# Side-chain substitutions in a minibinder against a TetR family domain

The target is the transcriptional regulator TetR C-terminal Firmicutes type domain-containing protein from Loigolactobacillus bifermentans.

Target sequence: MSILLTGDQLFIAFQQELAQQPLTIHTLVSLFFDFYQREAPLFNTLLDNQLTGLLTTSAKACLTQLTAPAQTNRLRYTNSFIAAGLTEVLLEWHTTQVGSLQSVAAAVEQLLQPESK

Starting binder sequence: ETELERLMREAEEMLSRVRERVRRRRDSRRRRLAVFASFLLPALEAAVESGEVSAEVLEEVLRDFIEFLPSLLQ

Predicted starting complex, target first:
């Protein structure tokens, strides 16, 4: 049986982790950039070969699992927007190297908050 | 069997082993990384099947992916 069909077990483990750490915009952005910082060679290969669609697809699937109980059409488009936006921001930072990745992550978090400070 | 097909099979087997070991640990960060890897692999498989990306690029990506997976156990 393909391991690609065993997402239910990962979903259950993910729900347990989220119960210990609430889902927030900070948590989502932090997770995405944490992936990059830990495995830059893999992600750099994807970015350098214009394979960012793979990152967007993976991030969207992950967001969909994180929000599964509240699946609405609005949430579906929101997840797609966030996944594509995070990927594009990472690509731009990777290309330009302007600023620290921490500052980029903070800017994204502020943009995605529903209430500005 | 092509080199690309061999690398895909190796990636699937390695991911299965790593997911099982990481699932048993209480390190939530490692489990979240394993979840992301679990969604990246189907995207890679689709890219392989499409034929739209060169085999050499996909082989490089798959080698990077295979090297990444054991780091989740450290």
């Amino acid at each position: 049986m393909s391991i690609l069909l065993t997402g239910d077990q990962l979903f259950i483990a993910f729900q347990q982790e989220l119960a210990q750490q609430p889902l927030t915009i900070h948590t989502l952005v932090s997770l995405f950039f944490d992936f990059y910082q830990r495995e830059a060679p893999l992600f750099n290969t994807l970015l350098d070969n214009q394979l960012t669609g793979l990152l967007t697809t993976s991030a969207k699937a992950c967001l969909t699992q994180l929000t599964a109980p509240a699946q609405t059409n609005r949430l579906r488009y929101t997840n797609s927007f966030i996944a594509a936006g995070l990927t594009e921001v990472l690509l731009e930072w990777h290309t330009t190297q302007v600023g620290s990745l921490q500052s980029v992550a903070a800017a994204v978090e502020q943009l995605l908050q529903p209430e500005s400070k | 069997e092509t080199e690309l097909e061999r690398l895909m099979r190796e990636a699937e087997e390695m991911l299965s082993r790593v997911r099982e070991r990481v699932r048993r640990r209480r390190d939530s960060r490692r489990r979240r990384l394993a979840v992301f890897a679990s969604f990246l692999l189907p995207a890679l498989e689709a890219a392989v099947e499409s034929g739209e990306v060169s085999a050499e690029v996909l082989e490089e990506v798959l080698r990077d992916f295979i090297e990444f997976l054991p780091s989740l156990l450290q």

All structures and outcomes described here are model predictions, and none is an experimental measurement.

## 1. A47→E/E60→D

With A47→E/E60→D, the binder scores about level with its parent, the starting design. In helix 2, A47 only grazes target L54, whereas the longer glutamate packs against it. In helix 3, shortening E60 to aspartate gives up the contact with target T45. The gain and loss may cancel, or both may matter little. The parent stays.

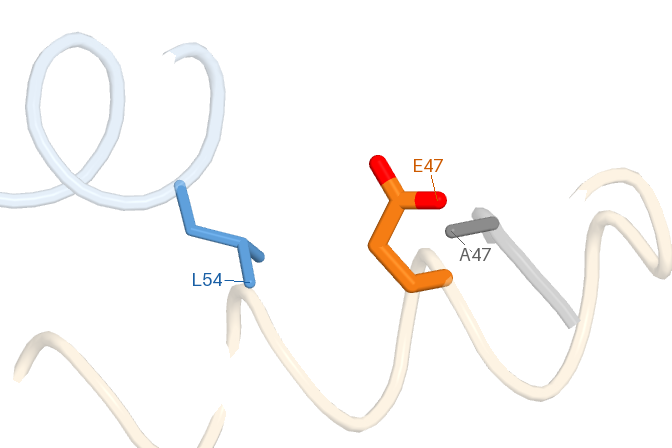
A47→E beside target L54, with the old side chain in gray, the new one in orange and target residues in blue. Only one of the repeated predictions is pictured each time, with dashes for its possible hydrogen bonds; the description keeps to bonds found in a majority of the models.

## 2. F36→Y/F65→S

The pair F36→Y/F65→S is expected to reduce affinity sharply. In the parent, F36 of helix 2 lies against target F35, S58 and A59, and F65 of helix 3 covers target L42. The variant cannot be placed reliably on the target. Tyrosine may push a hydroxyl into a crowded site, while serine removes a large hydrophobic surface. Either could be responsible, and both are discarded.

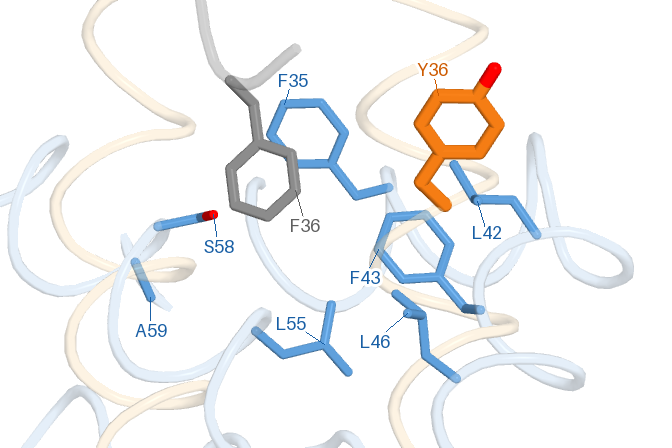
F36→Y, overlaid on the parent's pose, near target F35, L55, S58 and A59.

## 3. S38→Q/F65→Y

The calculation is essentially indifferent to S38→Q/F65→Y. S38 in helix 2 brushes target L10, and glutamine extends toward target G7 and F11 without packing firmly. Y65 rests on target L42 just as phenylalanine does, which suggests that this site has room for a hydroxyl when the ring is preserved. Neither substitution is carried forward.

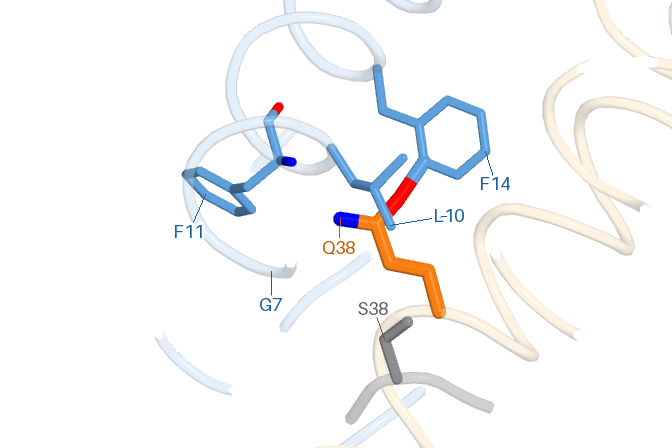
S38→Q near target G7, L10, F11 and F14.

## 4. S28→R

On its own, S28→R is expected to enhance affinity. At the start of helix 2, serine contacts target E17, while the much longer arginine reaches target Q21. The binder also shifts: its V35, F36 and A37 gain contacts with target E17, C62 and F35, respectively, while its R19 leaves target L10. The benefit may come from this reseating as much as from the arginine's own contact. This design becomes the parent.

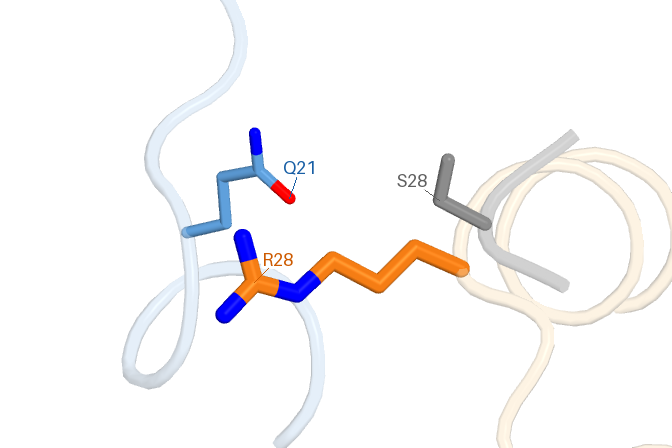
S28→R beside target Q21, with the old binder overlaid on the new pose.

## 5. E60→Q/V61→N

The predicted effect of E60→Q/V61→N is strongly negative. These neighbors in helix 3 normally pack against target T45 and L46, respectively, and the variant has no dependable binding pose. Glutamine keeps the shape of glutamate, but asparagine puts a polar amide where valine meets a leucine. That makes position 61 the likelier cause, although the pair does not separate them. The parent is retained.

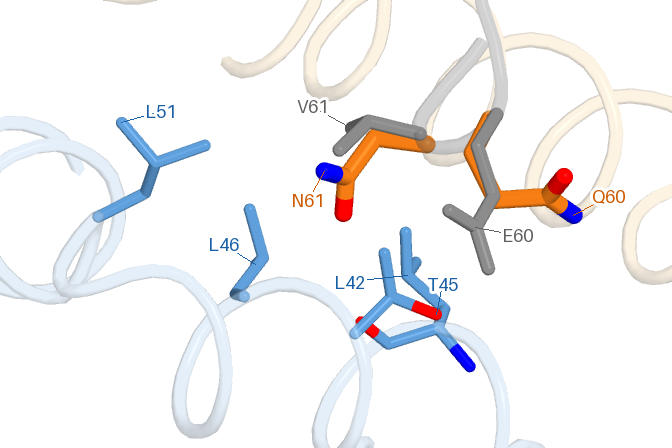
V61→N and E60→Q, overlaid on the parent's pose, near target L42, T45, L46 and L51.

## 6. R32→Y/E45→Q

The design carrying R32→Y/E45→Q scores far above its parent. R32 in helix 2 lies along target L23, T27 and L31. With a shift in pose, tyrosine settles among target L28, L31, F32, C62 and L66, a hydrophobic pocket that plausibly suits an aromatic ring better than a charged group. In helix 1, R19 gains a salt bridge to target D8 and returns to target L10, and R23 meets target Q9.

Binder position 45 makes no lasting target contact as either residue. The structure therefore points to Y32, but removing the charge at 45 could also contribute. Both substitutions pass into the new parent.

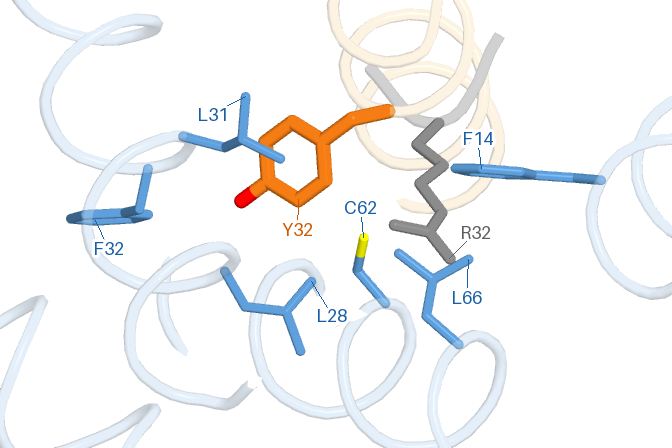
R32→Y among target L28, L31, F32, C62 and L66, with the old binder overlaid on the new pose.

## 7. R19→E/V35→A

Combining R19→E with V35→A is heavily disfavored by the calculation. E19 still touches target L10, but loses the salt bridge to target D8 and now shares its charge. In helix 2, V35 fills the space among target L10, F11, F14 and C62, whereas alanine only just reaches F14. Lost charge pairing and lost hydrophobic packing could each explain the drop. Neither substitution is kept.

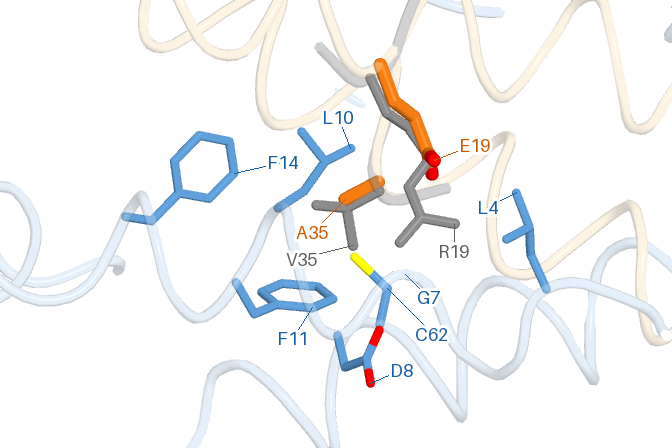
V35→A and R19→E near target D8, L10, F11, F14 and C62.

## 8. L33→E

The single substitution L33→E scores far below the parent. Leucine at this helix 2 position packs against target F35, and with glutamate the model finds no convincing pose. In this background, placing a carboxylate beside an aromatic ring may cost more than the surrounding contacts can repay. The parent remains in place.

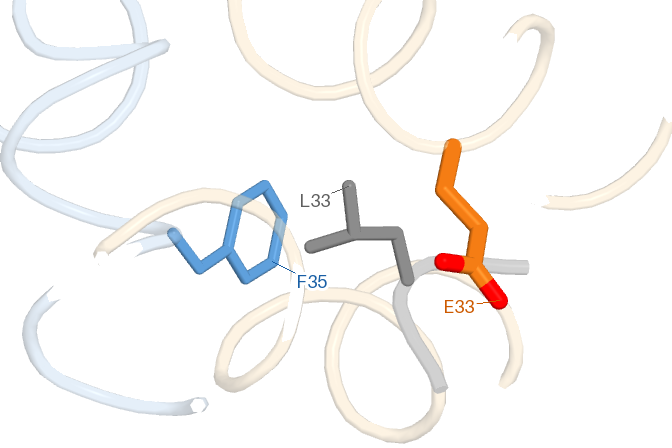
L33→E, overlaid on the parent's pose, beside target F35.

## 9. F68→A

Predicted affinity hardly changes with F68→A. The phenylalanine in helix 3 touches target F35 and E39, and alanine keeps only the contact with E39. Since the whole ring can go at little cost, it is probably peripheral in this parent: a visible contact need not be an important one. The parent keeps F68.

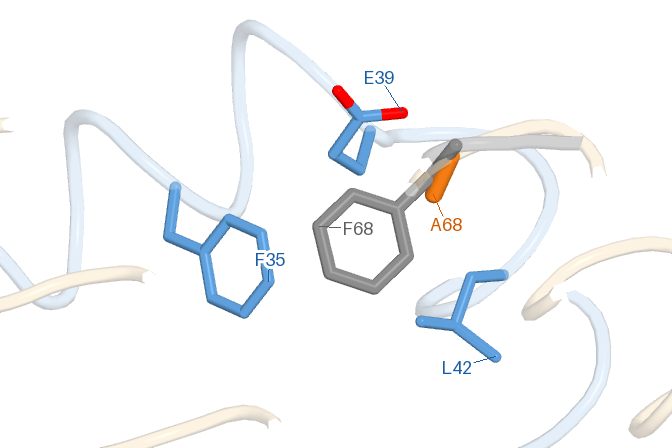
F68→A near target F35, E39 and L42.

## 10. R31→M/L33→E

For R31→M/L33→E, the predicted effect is positive. R31 in helix 2 packs on target F14 and forms a salt bridge with target E17. Methionine instead lays a flexible, nonpolar chain across target A13, F14 and E17, and R26 in the binder's loop now pairs with E17. E33 preserves leucine's contact with target F35 and adds a salt bridge to target R38.

This design differs from design 8 only by R31→M, so methionine turns a strongly disfavored sequence into a favored one. Perhaps it seats the helix so that E33 can reach its partner. R31→M is not tested with L33, leaving its effect there unknown. The double variant becomes the parent.

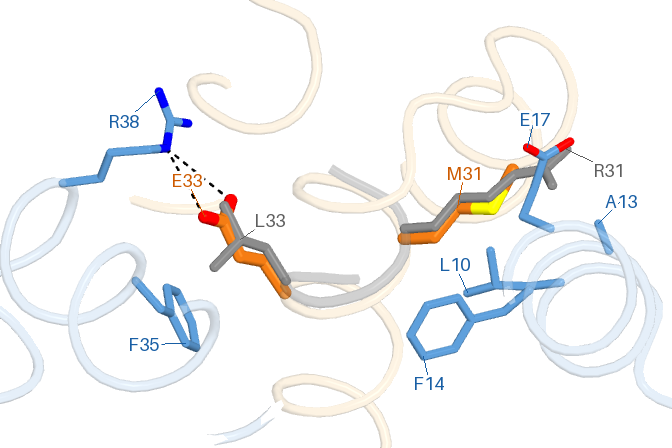
R31→M and L33→E beside target A13, F14, E17, F35 and R38.

## 11. R23→K

The conservative R23→K scores much the same as the parent. In helix 1, arginine packs along target Q9, L10 and A13, and lysine retains Q9 and L10. A long side chain with a positive tip seems sufficient here, with little need for the guanidinium group itself. R23 stays.

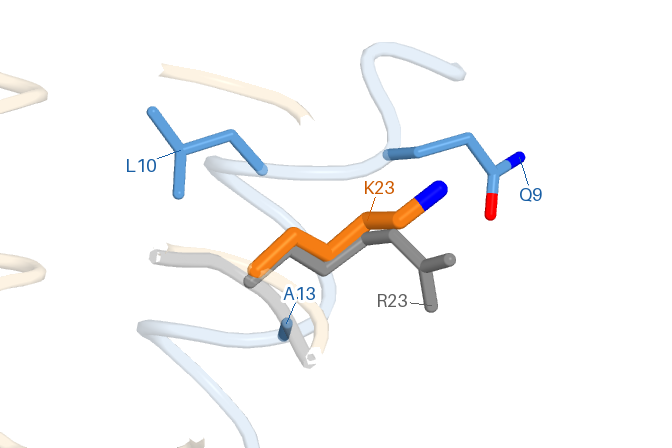
R23→K alongside target Q9, L10 and A13.

## 12. Y32→V/V61→H

A large reduction in affinity is expected from Y32→V/V61→H. Y32 contacts target F14, L31, F32, F35 and C62. The smaller valine keeps F14 and L31 and meets target L28 and L66, but loses the rest. In helix 3, histidine leaves valine's partner, target L46, for target P41 and L42. The pose shifts, and the salt bridge between binder R26 and target E17 disappears. An underfilled pocket at 32, a poor fit at 61, or both may be the cause. The parent is unchanged.

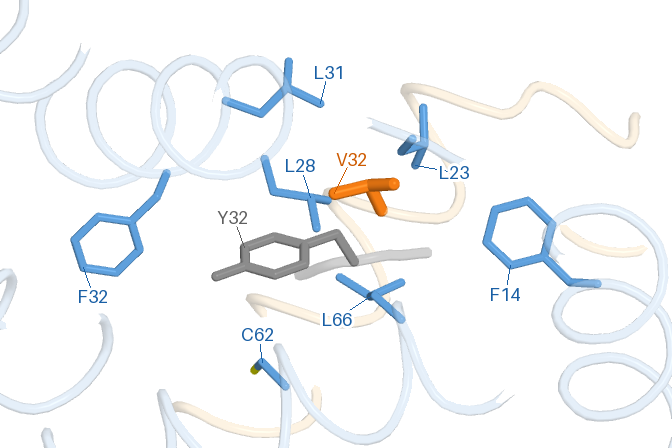
Y32→V among target F14, L28, L31, F32, C62 and L66.

## 13. E33→R

The charge reversal E33→R is disfavored by the calculation. Arginine still packs on target F35, but the salt bridge to target R38 gives way to two positive groups close together. A new salt bridge to target E39 apparently does not compensate, and binder R30 also loses its packing on R38. As the only substitution here, it shows that this parent prefers glutamate to arginine at 33, so E33 is retained.

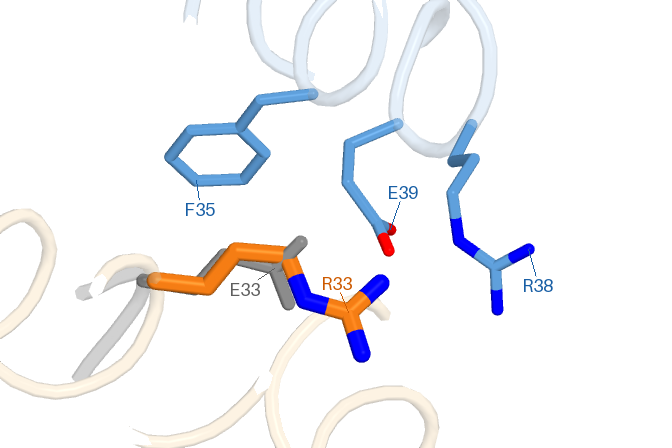
E33→R beside target F35, R38 and E39.

## 14. V35→D/S71→D

With V35→D/S71→D, the design scores below its parent. D35 forms a hydrogen bond to target Q65 but abandons valine's packing on target L10 and F14. Binder R19 and R23 also come away from L10. Near the end of helix 3, D71 keeps the backbone hydrogen bond involving target R38, but replaces serine's hydrogen bond to target E39 with a close approach of like charges. Both aspartates look poorly matched to their surroundings, and neither is adopted.

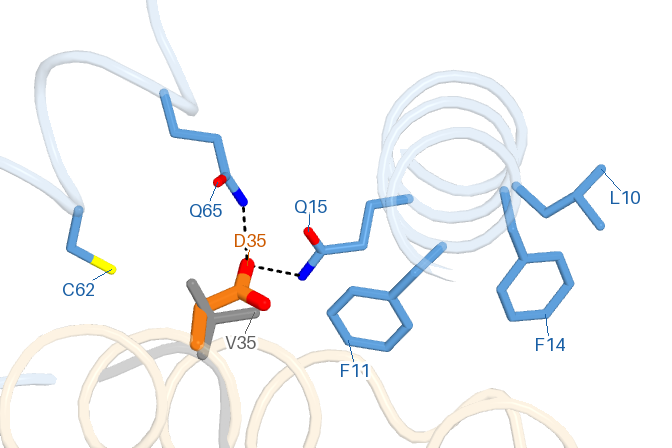
V35→D near target L10, F11, F14 and Q65.

## 15. E33→V/A47→S

The predicted effect of E33→V/A47→S is negative. Valine maintains the contact with target F35 but cannot form a salt bridge with target R38, and binder R26 loses its pairing with target E17. Position 47 goes from no stable contact to a glancing one with target L54. The missing charge pairs offer the simpler explanation, though a serine effect cannot be excluded. The parent stands.

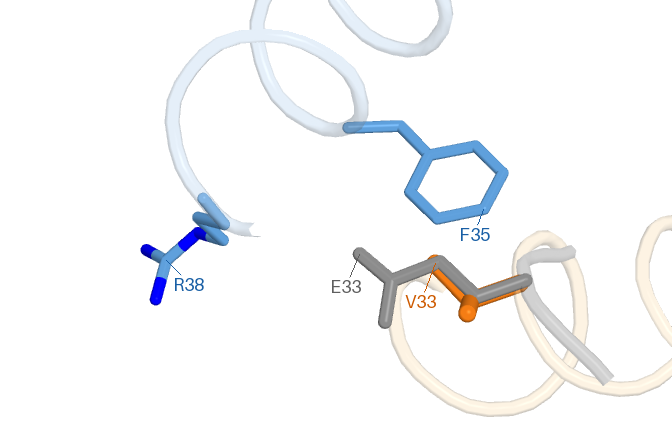
E33→V beside target F35 and R38.

## 16. R23→P/Y32→F

Together, R23→P/Y32→F are expected to reduce affinity greatly. No reliable pose emerges. Proline removes the side chain that lies along target Q9, L10 and A13, and lacks the backbone NH needed to continue helix 1. Phenylalanine keeps the ring that sits among target F14, L31 and F32, dropping only its hydroxyl. Helix disruption is the more obvious suspect, so this result does not establish that the hydroxyl is needed. Both substitutions are set aside.

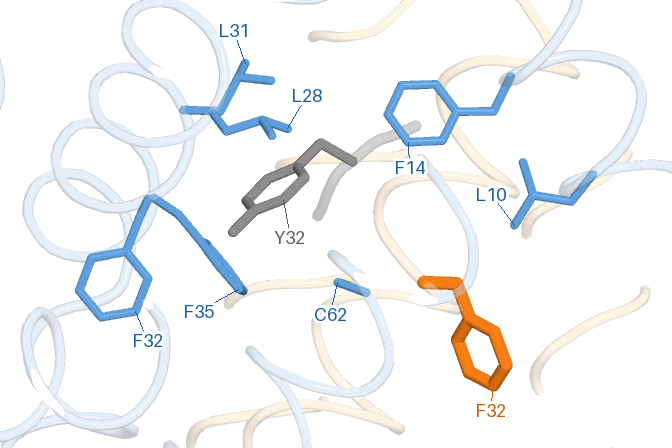
Y32→F, overlaid on the parent's pose, among target F14, L31, F32, F35 and C62.

## 17. R19→G/L72→F

The calculation disfavors R19→G/L72→F. Glycine loses the salt bridge to target D8, scarcely reaches target L10 and probably loosens helix 1. Nearby, binder R23 comes away from target Q9 and L10. At the end of helix 3, L72 only skims target R38, and phenylalanine finds no consistent partner. As in design 7, removing R19 accompanies a drop, but again a second substitution clouds the attribution. The parent carries on.

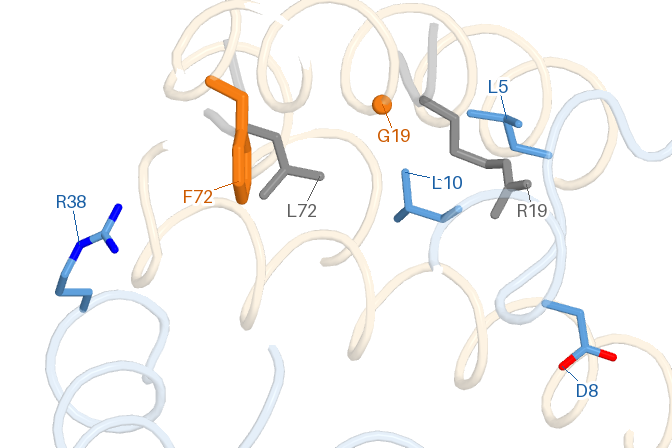
R19→G and L72→F with target L5, D8, L10 and R38.

## 18. E33→A/D64→M

Lower affinity is predicted for E33→A/D64→M. Alanine still touches target F35 but forfeits the salt bridge to target R38. In helix 3, D64 packs on target L42 and forms a hydrogen bond with target T45, and methionine trades that bond for broader packing on target P41, L42 and T45. The extra nonpolar contact apparently does not offset the lost polar interactions, though their separate costs are unknown. Neither substitution is taken up.

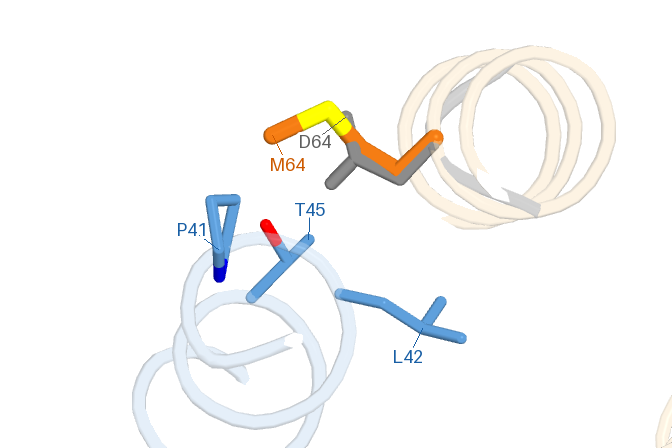
D64→M beside target P41, L42 and T45.

## 19. F36→I/V57→L

The variant F36→I/V57→L falls far below the parent in score. F36 is enclosed by target F32, F35, L55, S58, A59 and C62, while V57 in helix 3 touches target N49. The variant has no trustworthy pose, even though both replacements are hydrophobic. Branched isoleucine may be unable to fill a site that suits a flat ring. Together with design 2, this suggests a strict shape requirement at 36, although neither design isolates it. The parent is kept.

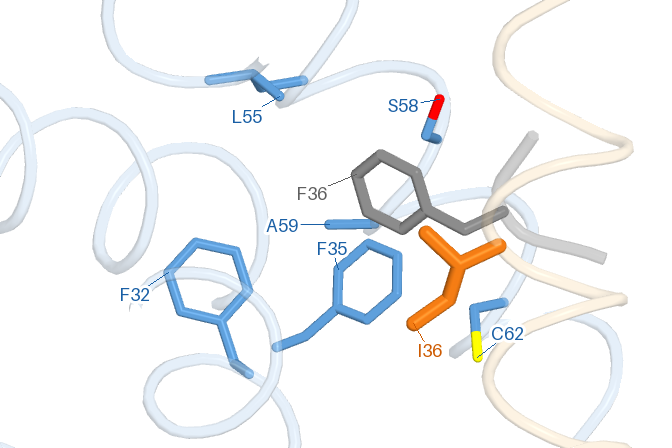
F36→I, overlaid on the parent's pose, among target F32, F35, L55, S58, A59 and C62.

## The final design

Design 10 is the best overall, carrying S28→R/R31→M/R32→Y/L33→E/E45→Q. It scores far above the starting binder, and its interface is predicted with confidence.

Final binder sequence: ETELERLMREAEEMLSRVRERVRRRRDRRRMYEAVFASFLLPALQAAVESGEVSAEVLEEVLRDFIEFLPSLLQ

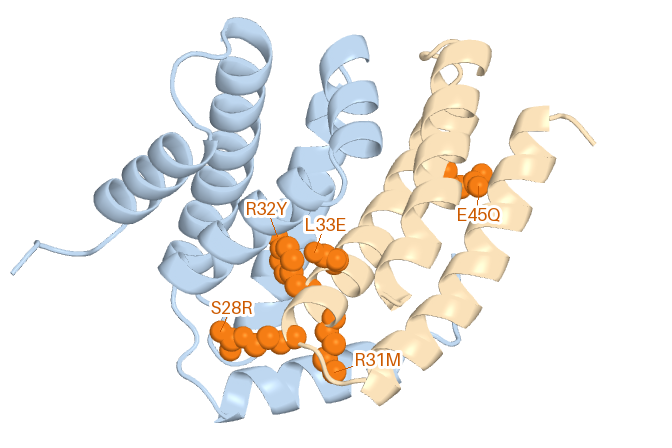
The final complex, with the target in pale blue, the binder in pale orange and side chains that differ from the start as orange spheres.

## What the predictions favor for this target

Helix 2 carries the center of the interface. The predictions favor aromatic side chains there, with Y32 among target F14, L31 and F32, and F36 between target F35, L55 and C62. Nonpolar M31 and V35 cover target F14 and its neighbors. F39 and L40 pack around target S58, but are never varied. Along helix 3, the favored designs keep a small hydrophobic V61 against target L46 and an aromatic ring at 65 against target L42.

Around this core, the predictions favor complementary polar groups: R19 with target D8, R26 with target E17, R28 with target Q21, and D64 and S71 with target T45 and E39. E33 pairs with target R38, but is favored only alongside M31. Binder positions 23, 38, 47 and 68 appear more forgiving, accepting lysine, glutamine, glutamate and alanine, respectively, with little predicted change.

The calculations argue against smaller side chains at 32 and 35, replacing F36, polar residues at 61, serine at 65, proline or glycine in helix 1, and charges that match those of nearby target residues. Most of these warnings come from paired substitutions, so the share belonging to each position remains an inference.